Editing a nanobody against an Aquisalinus L,D-transpeptidase

The starting design is a nanobody that lies across a loop-rich face of an L,D-TPase catalytic domain-containing protein from Aquisalinus. All structures and outcomes here are computed, and none has been checked by experiment. Residues are numbered sequentially along each chain, without an antibody scheme.

Target sequence: MQLKVTARKSEPRGVISVRDRHFDCALGPAGIVRRKSEGDGGTPLATMPLLQVYFRPDHVDRPQTRLTTVPLLPNMGWCDDPASPAYNRLVHLPFGGSHERMWRDDHAYDICVVLGWNYDKPRAGDGSAIFFHLAREDYSPTEGCIAVSMDDMLAILKQCGTGSEMHTLYAD

Starting nanobody: EVQLQASGGGLVQAGGSLRLSCAASRSLFSGRTMGWYRQAPGKQRELVASIYPKGVTYYPDSVKGRFAISRDNAENTVYLQMNSLKPEDTAVYYCNTRKRESDEFWGQGTQVTVSS

In silico complex, binder last:
Amino acid sequence: MQLKVTARKSEPRGVISVRDRHFDCALGPAGIVRRKSEGDGGTPLATMPLLQVYFRPDHVDRPQTRLTTVPLLPNMGWCDDPASPAYNRLVHLPFGGSHERMWRDDHAYDICVVLGWNYDKPRAGDGSAIFFHLAREDYSPTEGCIAVSMDDMLAILKQCGTGSEMHTLYAD
Amino acid sequence: EVQLQASGGGLVQAGGSLRLSCAASRSLFSGRTMGWYRQAPGKQRELVASIYPKGVTYYPDSVKGRFAISRDNAENTVYLQMNSLKPEDTAVYYCNTRKRESDEFWGQGTQVTVSS
């Protein structure tokens, strides 16, 4: 299954197409970018596999999907320290390197899909923590992730399994 | 002790301008996205401007062209220049800092009141 993400150049809003269905999404404020780097506010121009799905079991039921689902725990983080051997990986807290906590106070990571950007052999500074997660109510830009509503996320994940990929490209 | 200090609010007539500032510690500023939000009584807090670590900015349509966010990395300070103010801009304005999508800190707000 290929999920196509299209947006006009520099546009922080796009459309995810799955078969004949279309879903509005939020992107980074720089839109889709050809050369992703840490902190540039861009969503990578790439084909990225959908990896495991994390969910908040205290907020939502396990999503219906063929992707591997893992309940989030309060001690889960994601390492963004380019000097760490755990760069761009799930880590357990406490963790000595730079990281973000995945157990958030808001709902953004109530469902959080890891995208395979800079994942297999991470290059320091090329970007970390590129996820497919929940949008804010106003669809304001992400930090570079791709975000949709809860209803749209559930609809999309029903179509996903091993080998599913997200393909970002510019709209003409 | 974590500190974000928003200042520069006040009373201004419609069409006027104000400049808000928010000073942060280096640990809350370096490598982080800085944002300005506002909340009117009985309304949800809304984003009005963001500036990302490498200088990309974002504005919702309601303020685009009237508000300008900037950052001074040497002083760990973010600014919001607000021009052509309208009574609808009346709110408490907050600055925040965040690292990626997860780690947020909020400052105390500053009141902006725009009279008609």
């Amino acid at each position: 299954m290929q999920l196509k993400v299209t947006a006009r150049k520099s546009e922080p809003r796009g459309v995810i197409s799955v078969r004949d269905r279309h879903f509005d999404c939020a992107l980074g404020p720089a839109g889709i970018v050809r050369r992703k780097s840490e902190g540039d506010g861009g969503t990578p121009l790439a084909t990225m596999p959908l990896l495991q799905v994390y969910f908040r079991p205290d907020h939502v039921d396990r999503p219906q999907t063929r992707l591997t689902t893992v309940p989030l725990l309060p001690n889960m983080g994601w390492c963004d320290d380019p000097a760490s051997p755990a760069y761009n990986r799930l880590v357990h807290l406490p963790f000595g390197g730079s990281h973000e906590r995945m157990w958030r106070d808001d709902h953004a990571y109530d469902i959080c899909v890891v995208l395979g950007w800079n994942y297999d052999k991470p290059r320091a500074g090329d970007g970390s923590a590129i996820f497919f997660h929940l949008a804010r109510e106003d669809y304001s830009p992400t930090e570079g992730c791709i975000a949709v509503s809860m209803d749209d996320m559930l609809a999309i994940l029903k179509q996903c399994g091993t080998g599913s990929e997200m393909h970002t490209l510019y709209a003409d | 002790e974590v500190q974000l200090q928003a200042s520069g609010g006040g009373l201004v007539q419609a069409g006027g301008s104000l400049r808000l500032s928010c000073a942060a510690s280096r640990s809350l500023f370096s490598g982080r996205t800085m944002g300005w939000y506002r909340q009117a009584p009985g309304k949800q807090r809304e984003l009005v401007a963001s500036i990302y670590p490498k200088g990309v900015t974002y504005y919702p349509d309601s303020v685009k062209g009237r508000f300008a966010i900037s950052r001074d990395n040497a002083e760990n300070t973010v600014y919001l220049q607000m021009n052509s103010l309208k009574p609808e801009d009346t709110a408490v304005y907050y600055c925040n800092t965040r690292k990626r999508e997860s780690d947020e800190f909020w400052g105390q707000g500053t009141q902006v009141t725009v009279s008609s």

In the binder's CDR1, T33 hydrogen-bonds to target E143. In CDR2, Y52, V56 and Y58 rest against a patch including target P12, P29, A30 and P141, while K54 meets the target loop from S37 to D40. CDR3 makes salt bridges from R98 to target E143, from K99 to target D80, and from R100 to target E38 and D80. Each mutant is built on the running best and compared with it.

What does E101F do in the binder's CDR3?

Prediction: It underperforms in silico. The glutamate lies against target Y109, H133, T142 and E143 and hydrogen-bonds to the E143 backbone. With phenylalanine the binder cannot be placed reliably, perhaps because a rigid, nonpolar ring fits this partly polar site poorly.

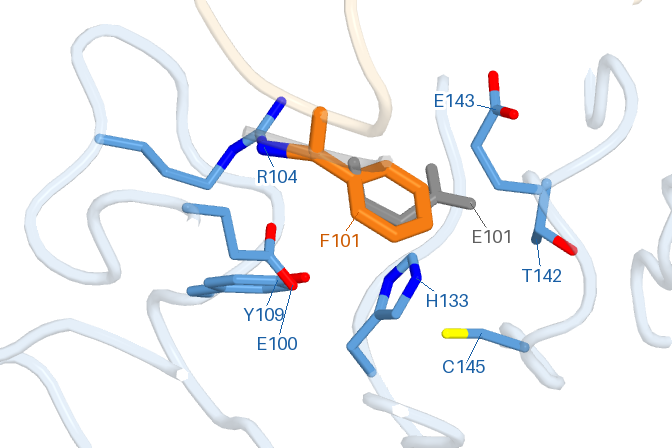
Binder edit E101F near target Y109, H133, T142 and E143, with the old side chain gray, the new one orange and target residues blue. In every panel, a dashed line is a polar contact in that particular model; the description keeps to bonds found in a majority of the models.

How does the binder fare with T33R/R98W, in CDR1 and CDR3?

Prediction: The pair underperforms badly in silico. Both original side chains make polar bonds to target E143, and the mutant has no dependable pose. Bulk may crowd that spot, but this mutant cannot separate the two edits.

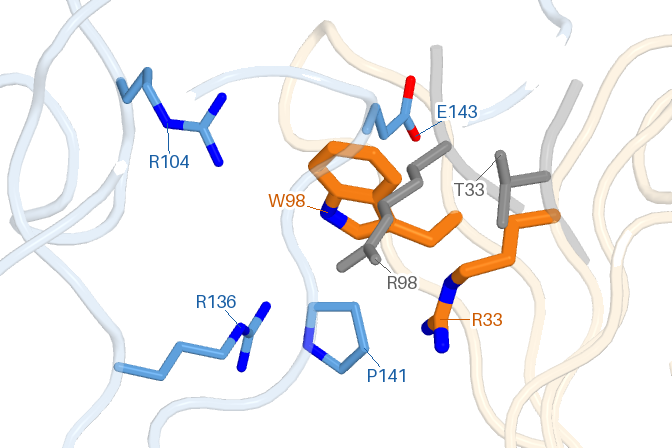
Binder edits T33R/R98W with target R136 and E143.

What if the binder's glutamate becomes an amide, through E101Q?

Prediction: It performs about the same in silico. Glutamine keeps the backbone hydrogen bond to target R104 and still touches T142 and E143, while losing target Y109, H133 and the bond to the E143 backbone. The negative charge appears dispensable, and the starting design stays.

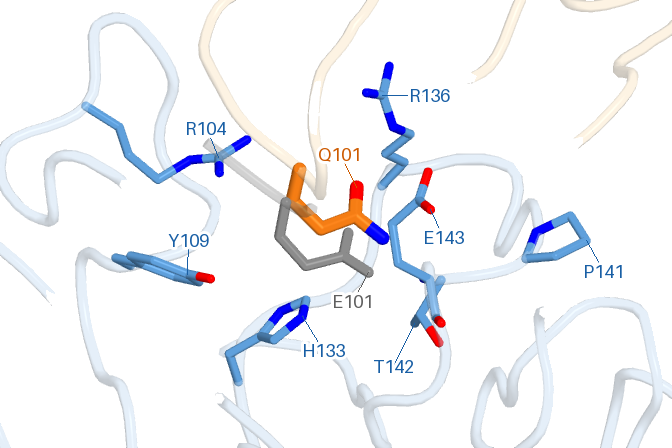
Binder edit E101Q among target R104, Y109, H133, T142 and E143.

What follows from T33R/Y58I, in the binder's CDR1 and CDR2?

Prediction: This mutant underperforms by a wide margin in silico. It replaces the threonine bonded to target E143 and the ring lying against target P12 and P141. Its placement is too uncertain to read new contacts, and either edit could be responsible.

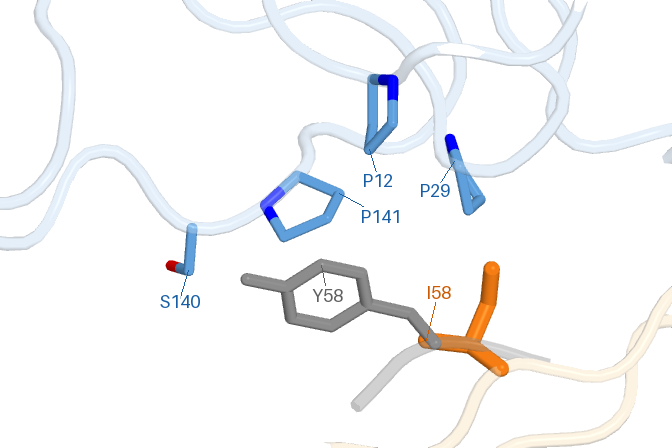
Binder edit Y58I beside target P12 and P141.

How does G31R affect the binder's CDR1?

Prediction: In silico it outperforms the start and becomes the running best. Glycine has no consistent contact, and arginine only grazes target D80, P82 and S98. Binder K99 lets go of target D80 and S98, while binder E101 and S102 gain hydrogen bonds to target R136 and R104, respectively. A positive charge near an aspartate is plausible chemistry, but so light a touch suggests the benefit may partly come from CDR3 resettling.

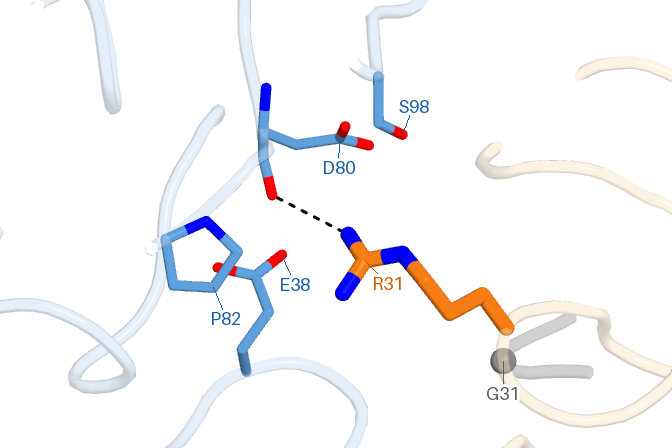
Binder edit G31R near target D80, P82 and S98.

What happens with E101G/S102Q in the binder's CDR3?

Prediction: The pair outperforms the running best in silico and is carried forward alongside G31R. Glycine gives up the contacts with target T142 and E143 but keeps the backbone hydrogen bonds to target R104 and R136. Glutamine lies against target R104, where serine made a hydrogen bond. Binder R98 loses its salt bridge to target E143 and settles against R136, while binder R100 trades target E38 for S98 and H99. The loop may fit more easily, though neither edit can claim the credit alone.

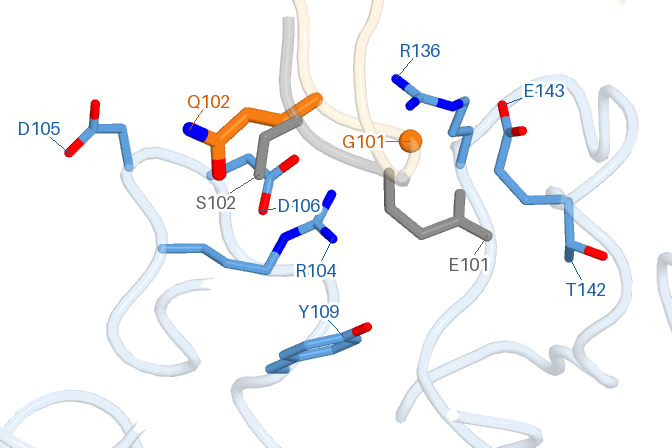
Binder edits E101G/S102Q with target R104, R136, T142 and E143.

Where does K54H/R98Q, in CDR2 and CDR3, leave the binder?

Prediction: It underperforms heavily in silico. Histidine still lies against target G39 and D40, bonding to their backbone where lysine bonded to that of E38. Glutamine only brushes target R136, which arginine lay against, and binder Y52 loses target E143. Removing two positive charges near acidic residues may matter, but the edits' shares are unknown.

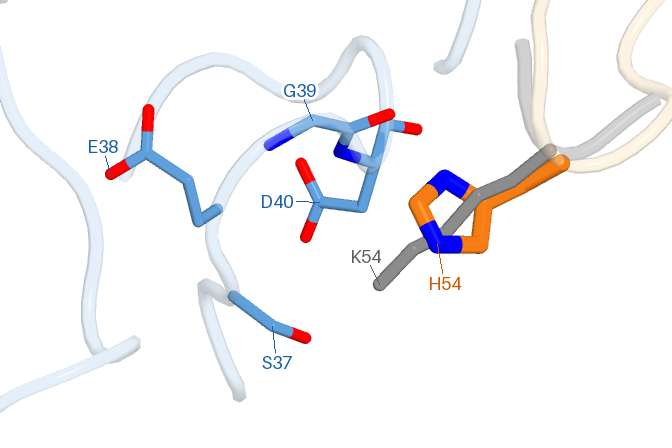
Binder edit K54H at target S37, E38, G39 and D40.

What is the effect of an acid in the binder's CDR3, through Q102E?

Prediction: The mutant strongly underperforms in silico. Glutamine rests against target R104, but glutamate leaves it and only skims target R101. Binder R98 comes off target R136, and binder R100 swaps its salt bridge from target D80 to target E100. An acid might seem suited to R104, but that arginine is followed by D105 and D106, which may repel it.

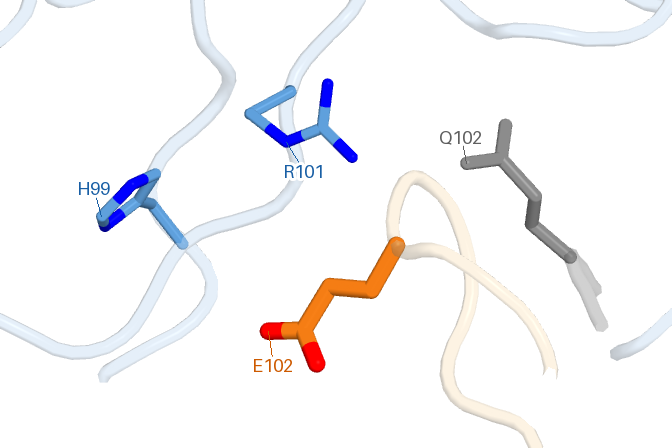
Binder edit Q102E near target H99 and R101, with the old binder laid onto the new pose.

How does the binder respond to R98N?

Prediction: It underperforms severely in silico. Arginine lies against target R136 despite their like charges, whereas the shorter asparagine hardly reaches R136 or E143. Binder R100 regains target E38 but loses S98 and H99. Arginines can stack through their flat guanidinium groups, so that contact may be worth more than the repulsion costs.

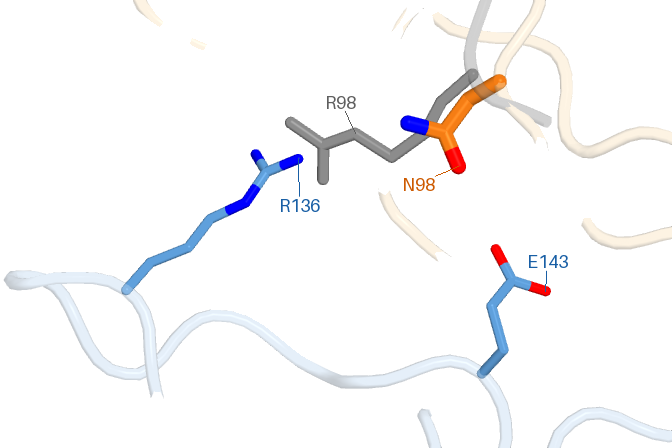
Binder edit R98N with target R136 and E143.

What about D103W, further along the binder's CDR3?

Prediction: In silico this mutant underperforms greatly. Aspartate makes only a glancing contact with target R136, yet tryptophan leaves the complex without a trustworthy pose. The contacts do not explain this; the acid may balance nearby arginines or help shape the loop.

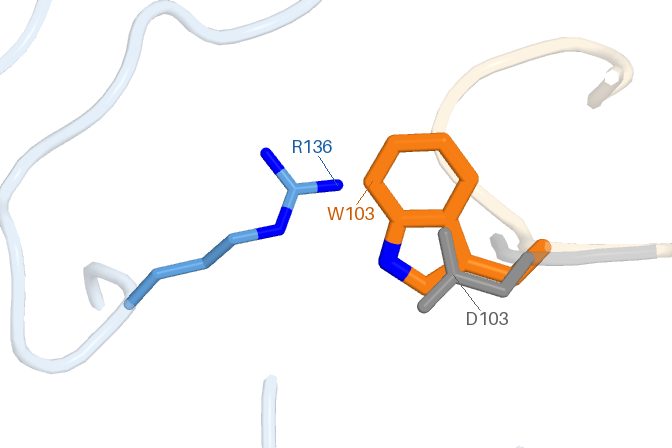
Binder edit D103W beside target R136.

What does G101Y do to the binder?

Prediction: It underperforms in silico. Glycine bonds through its backbone to target R104 and R136. Tyrosine keeps the R104 bond, touches target A108, H133, R136, P141 and T142, and bonds to the backbone of R136 and S140. Binder T33, however, loses its hydrogen bond to target E143. Taken with E101F, this suggests that a ring here disturbs the surrounding fit, even when it adds contacts.

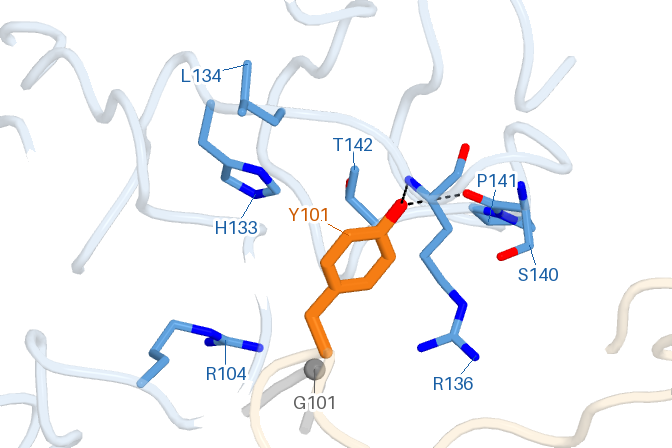
Binder edit G101Y among target R104, H133, R136, S140, P141 and T142.

How does the binder's R98W fare by itself?

Prediction: It underperforms sharply in silico. The arginine that lay against target R136 is gone, and no reliable pose emerges. A broad ring seems no substitute for a long, flexible cation. This edit could account for the T33R/R98W result, although the background differs.

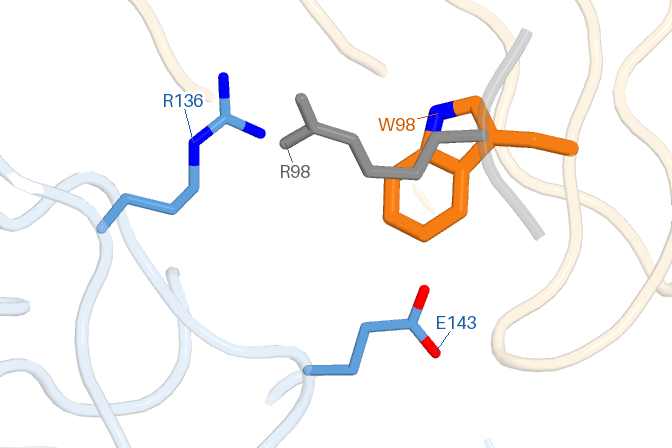
Binder edit R98W near target R136 and E143.

What comes of T33I/V56T, in the binder's CDR1 and CDR2?

Prediction: The pair underperforms by a large margin in silico. Isoleucine touches target E143 but cannot hydrogen-bond to it as threonine did. The new threonine at 56 keeps valine's contacts with target P29 and A30 and adds a bond to the D40 backbone. Putting a greasy group beside a carboxylate is a likely cost, but neither edit is isolated.

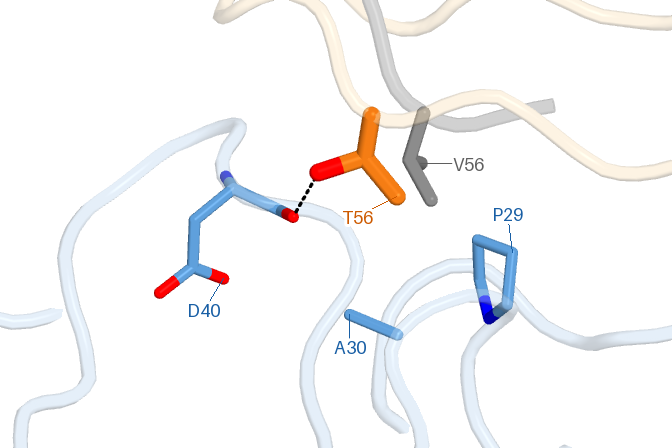
Binder edit V56T with target P29, A30 and D40.

And the binder's Y58I as a single edit?

Prediction: It too underperforms badly in silico. Tyrosine covers target P12 and P141, and with isoleucine the binder's position becomes uncertain. Flat aromatic rings pair well with prolines, which a branched chain probably cannot match. Since both partners of T33R are damaging alone, its own effect remains unknown.

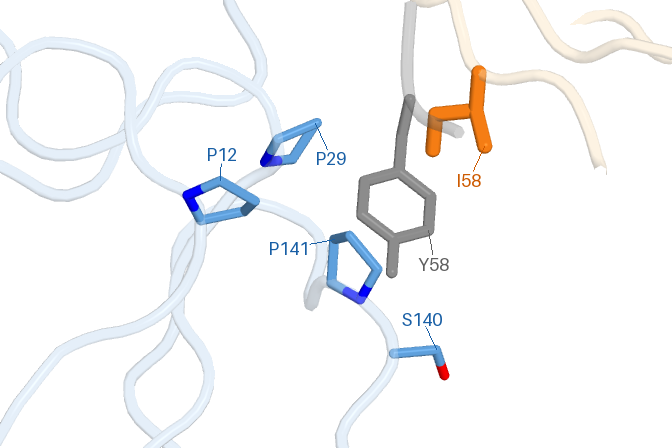
Binder edit Y58I near target P12, P29 and P141.

What happens when binder position 98 takes a long, neutral chain, through R98M?

Prediction: The mutant underperforms steeply in silico. Methionine loses arginine's contact with target R136 and finds no lasting partner, while binder R100 releases target S98 and H99. Length alone is apparently insufficient, and every replacement here points to a need for the guanidinium group.

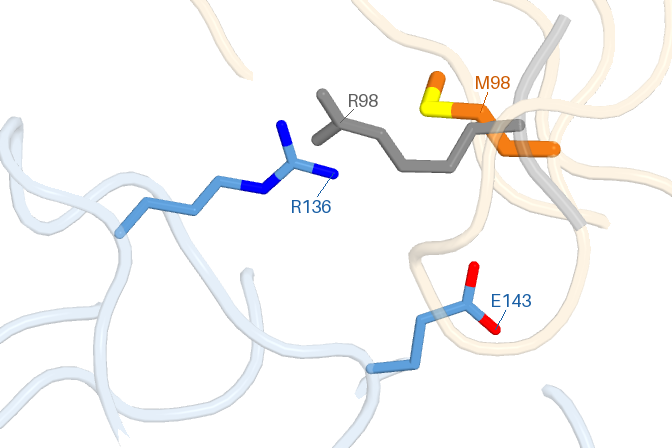
Binder edit R98M with target R136 and E143.

How does R100L in the binder's CDR3 compare?

Prediction: It underperforms in silico. Leucine keeps the contact with target E100 and the backbone bond to target R104, but loses the salt bridge to target D80 and the hydrogen bonds to target S98 and H99. Binder R98 also slips off target R136. This acidic patch appears to prefer a positively charged hydrogen-bond donor.

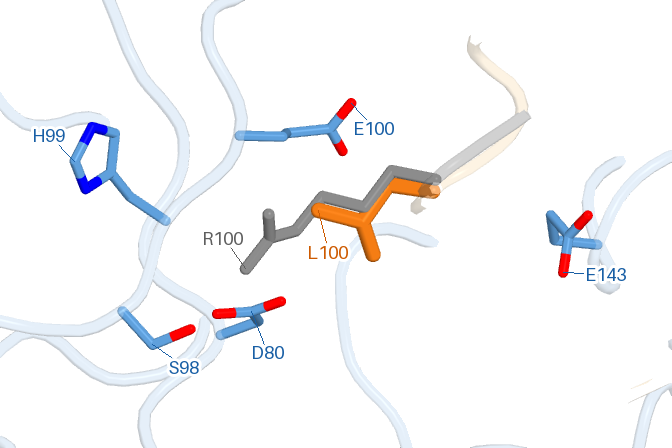
Binder edit R100L among target D80, S98, H99 and E100.

What does K99Y bring to the binder's CDR3?

Prediction: The mutant outperforms the running best in silico and is kept. Lysine has lacked a stable partner since G31R, whereas tyrosine hydrogen-bonds to target D80 and S98. Binder R100 gives up target S98 and H99 and recovers its salt bridge to target E38. The rigid ring probably holds its hydroxyl in place better than the flexible lysine held its amine.

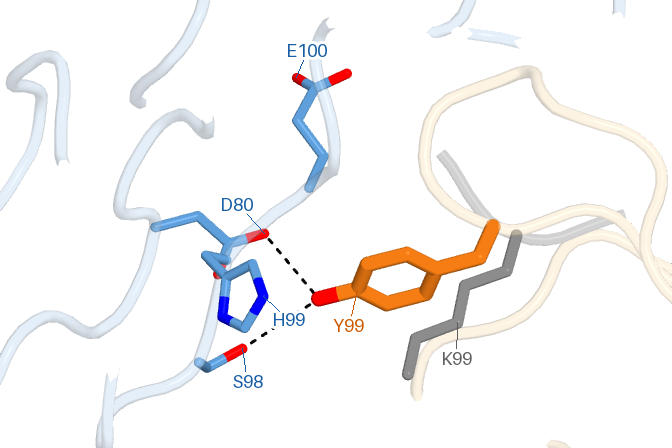
Binder edit K99Y beside target D80 and S98.

The best design overall is G31R/K99Y/E101G/S102Q. It far outperforms the start in silico, with a confidently predicted interface in which binder R31 forms a salt bridge to target D80.

Final nanobody: EVQLQASGGGLVQAGGSLRLSCAASRSLFSRRTMGWYRQAPGKQRELVASIYPKGVTYYPDSVKGRFAISRDNAENTVYLQMNSLKPEDTAVYYCNTRYRGQDEFWGQGTQVTVSS

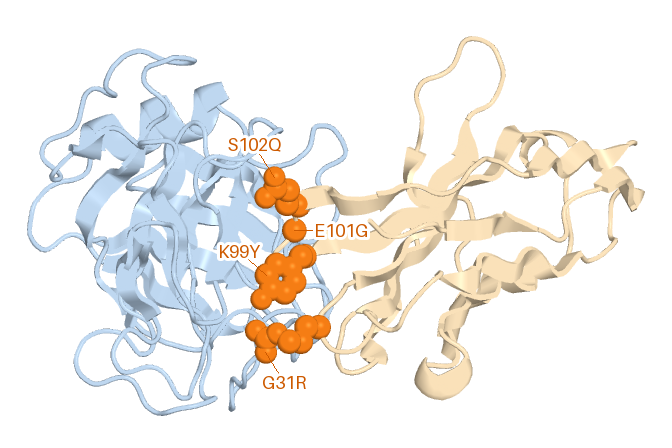
The final complex, with the target pale blue, the binder pale orange and side chains that differ from the start as orange spheres.

For this target, the predictions favor cations and hydrogen-bond donors facing its E38, D80, S98 and E100, supplied by binder R31, Y99 and R100. They favor arginine at binder position 98, against target R136, and tyrosine at 58, over target P12 and P141. Binder G101 and Q102, supported only as a pair, provide backbone bonds to target R104 and R136 and a neutral side chain against R104. Binder T33, K54 and V56 are best retained, though the evidence comes only from paired edits, and Y52 touches target P29 and E143 but is untested.

The predictions argue against replacing binder R98, and against isoleucine at 58, leucine at 100, aromatic rings at 101, glutamate at 102 and tryptophan at 103.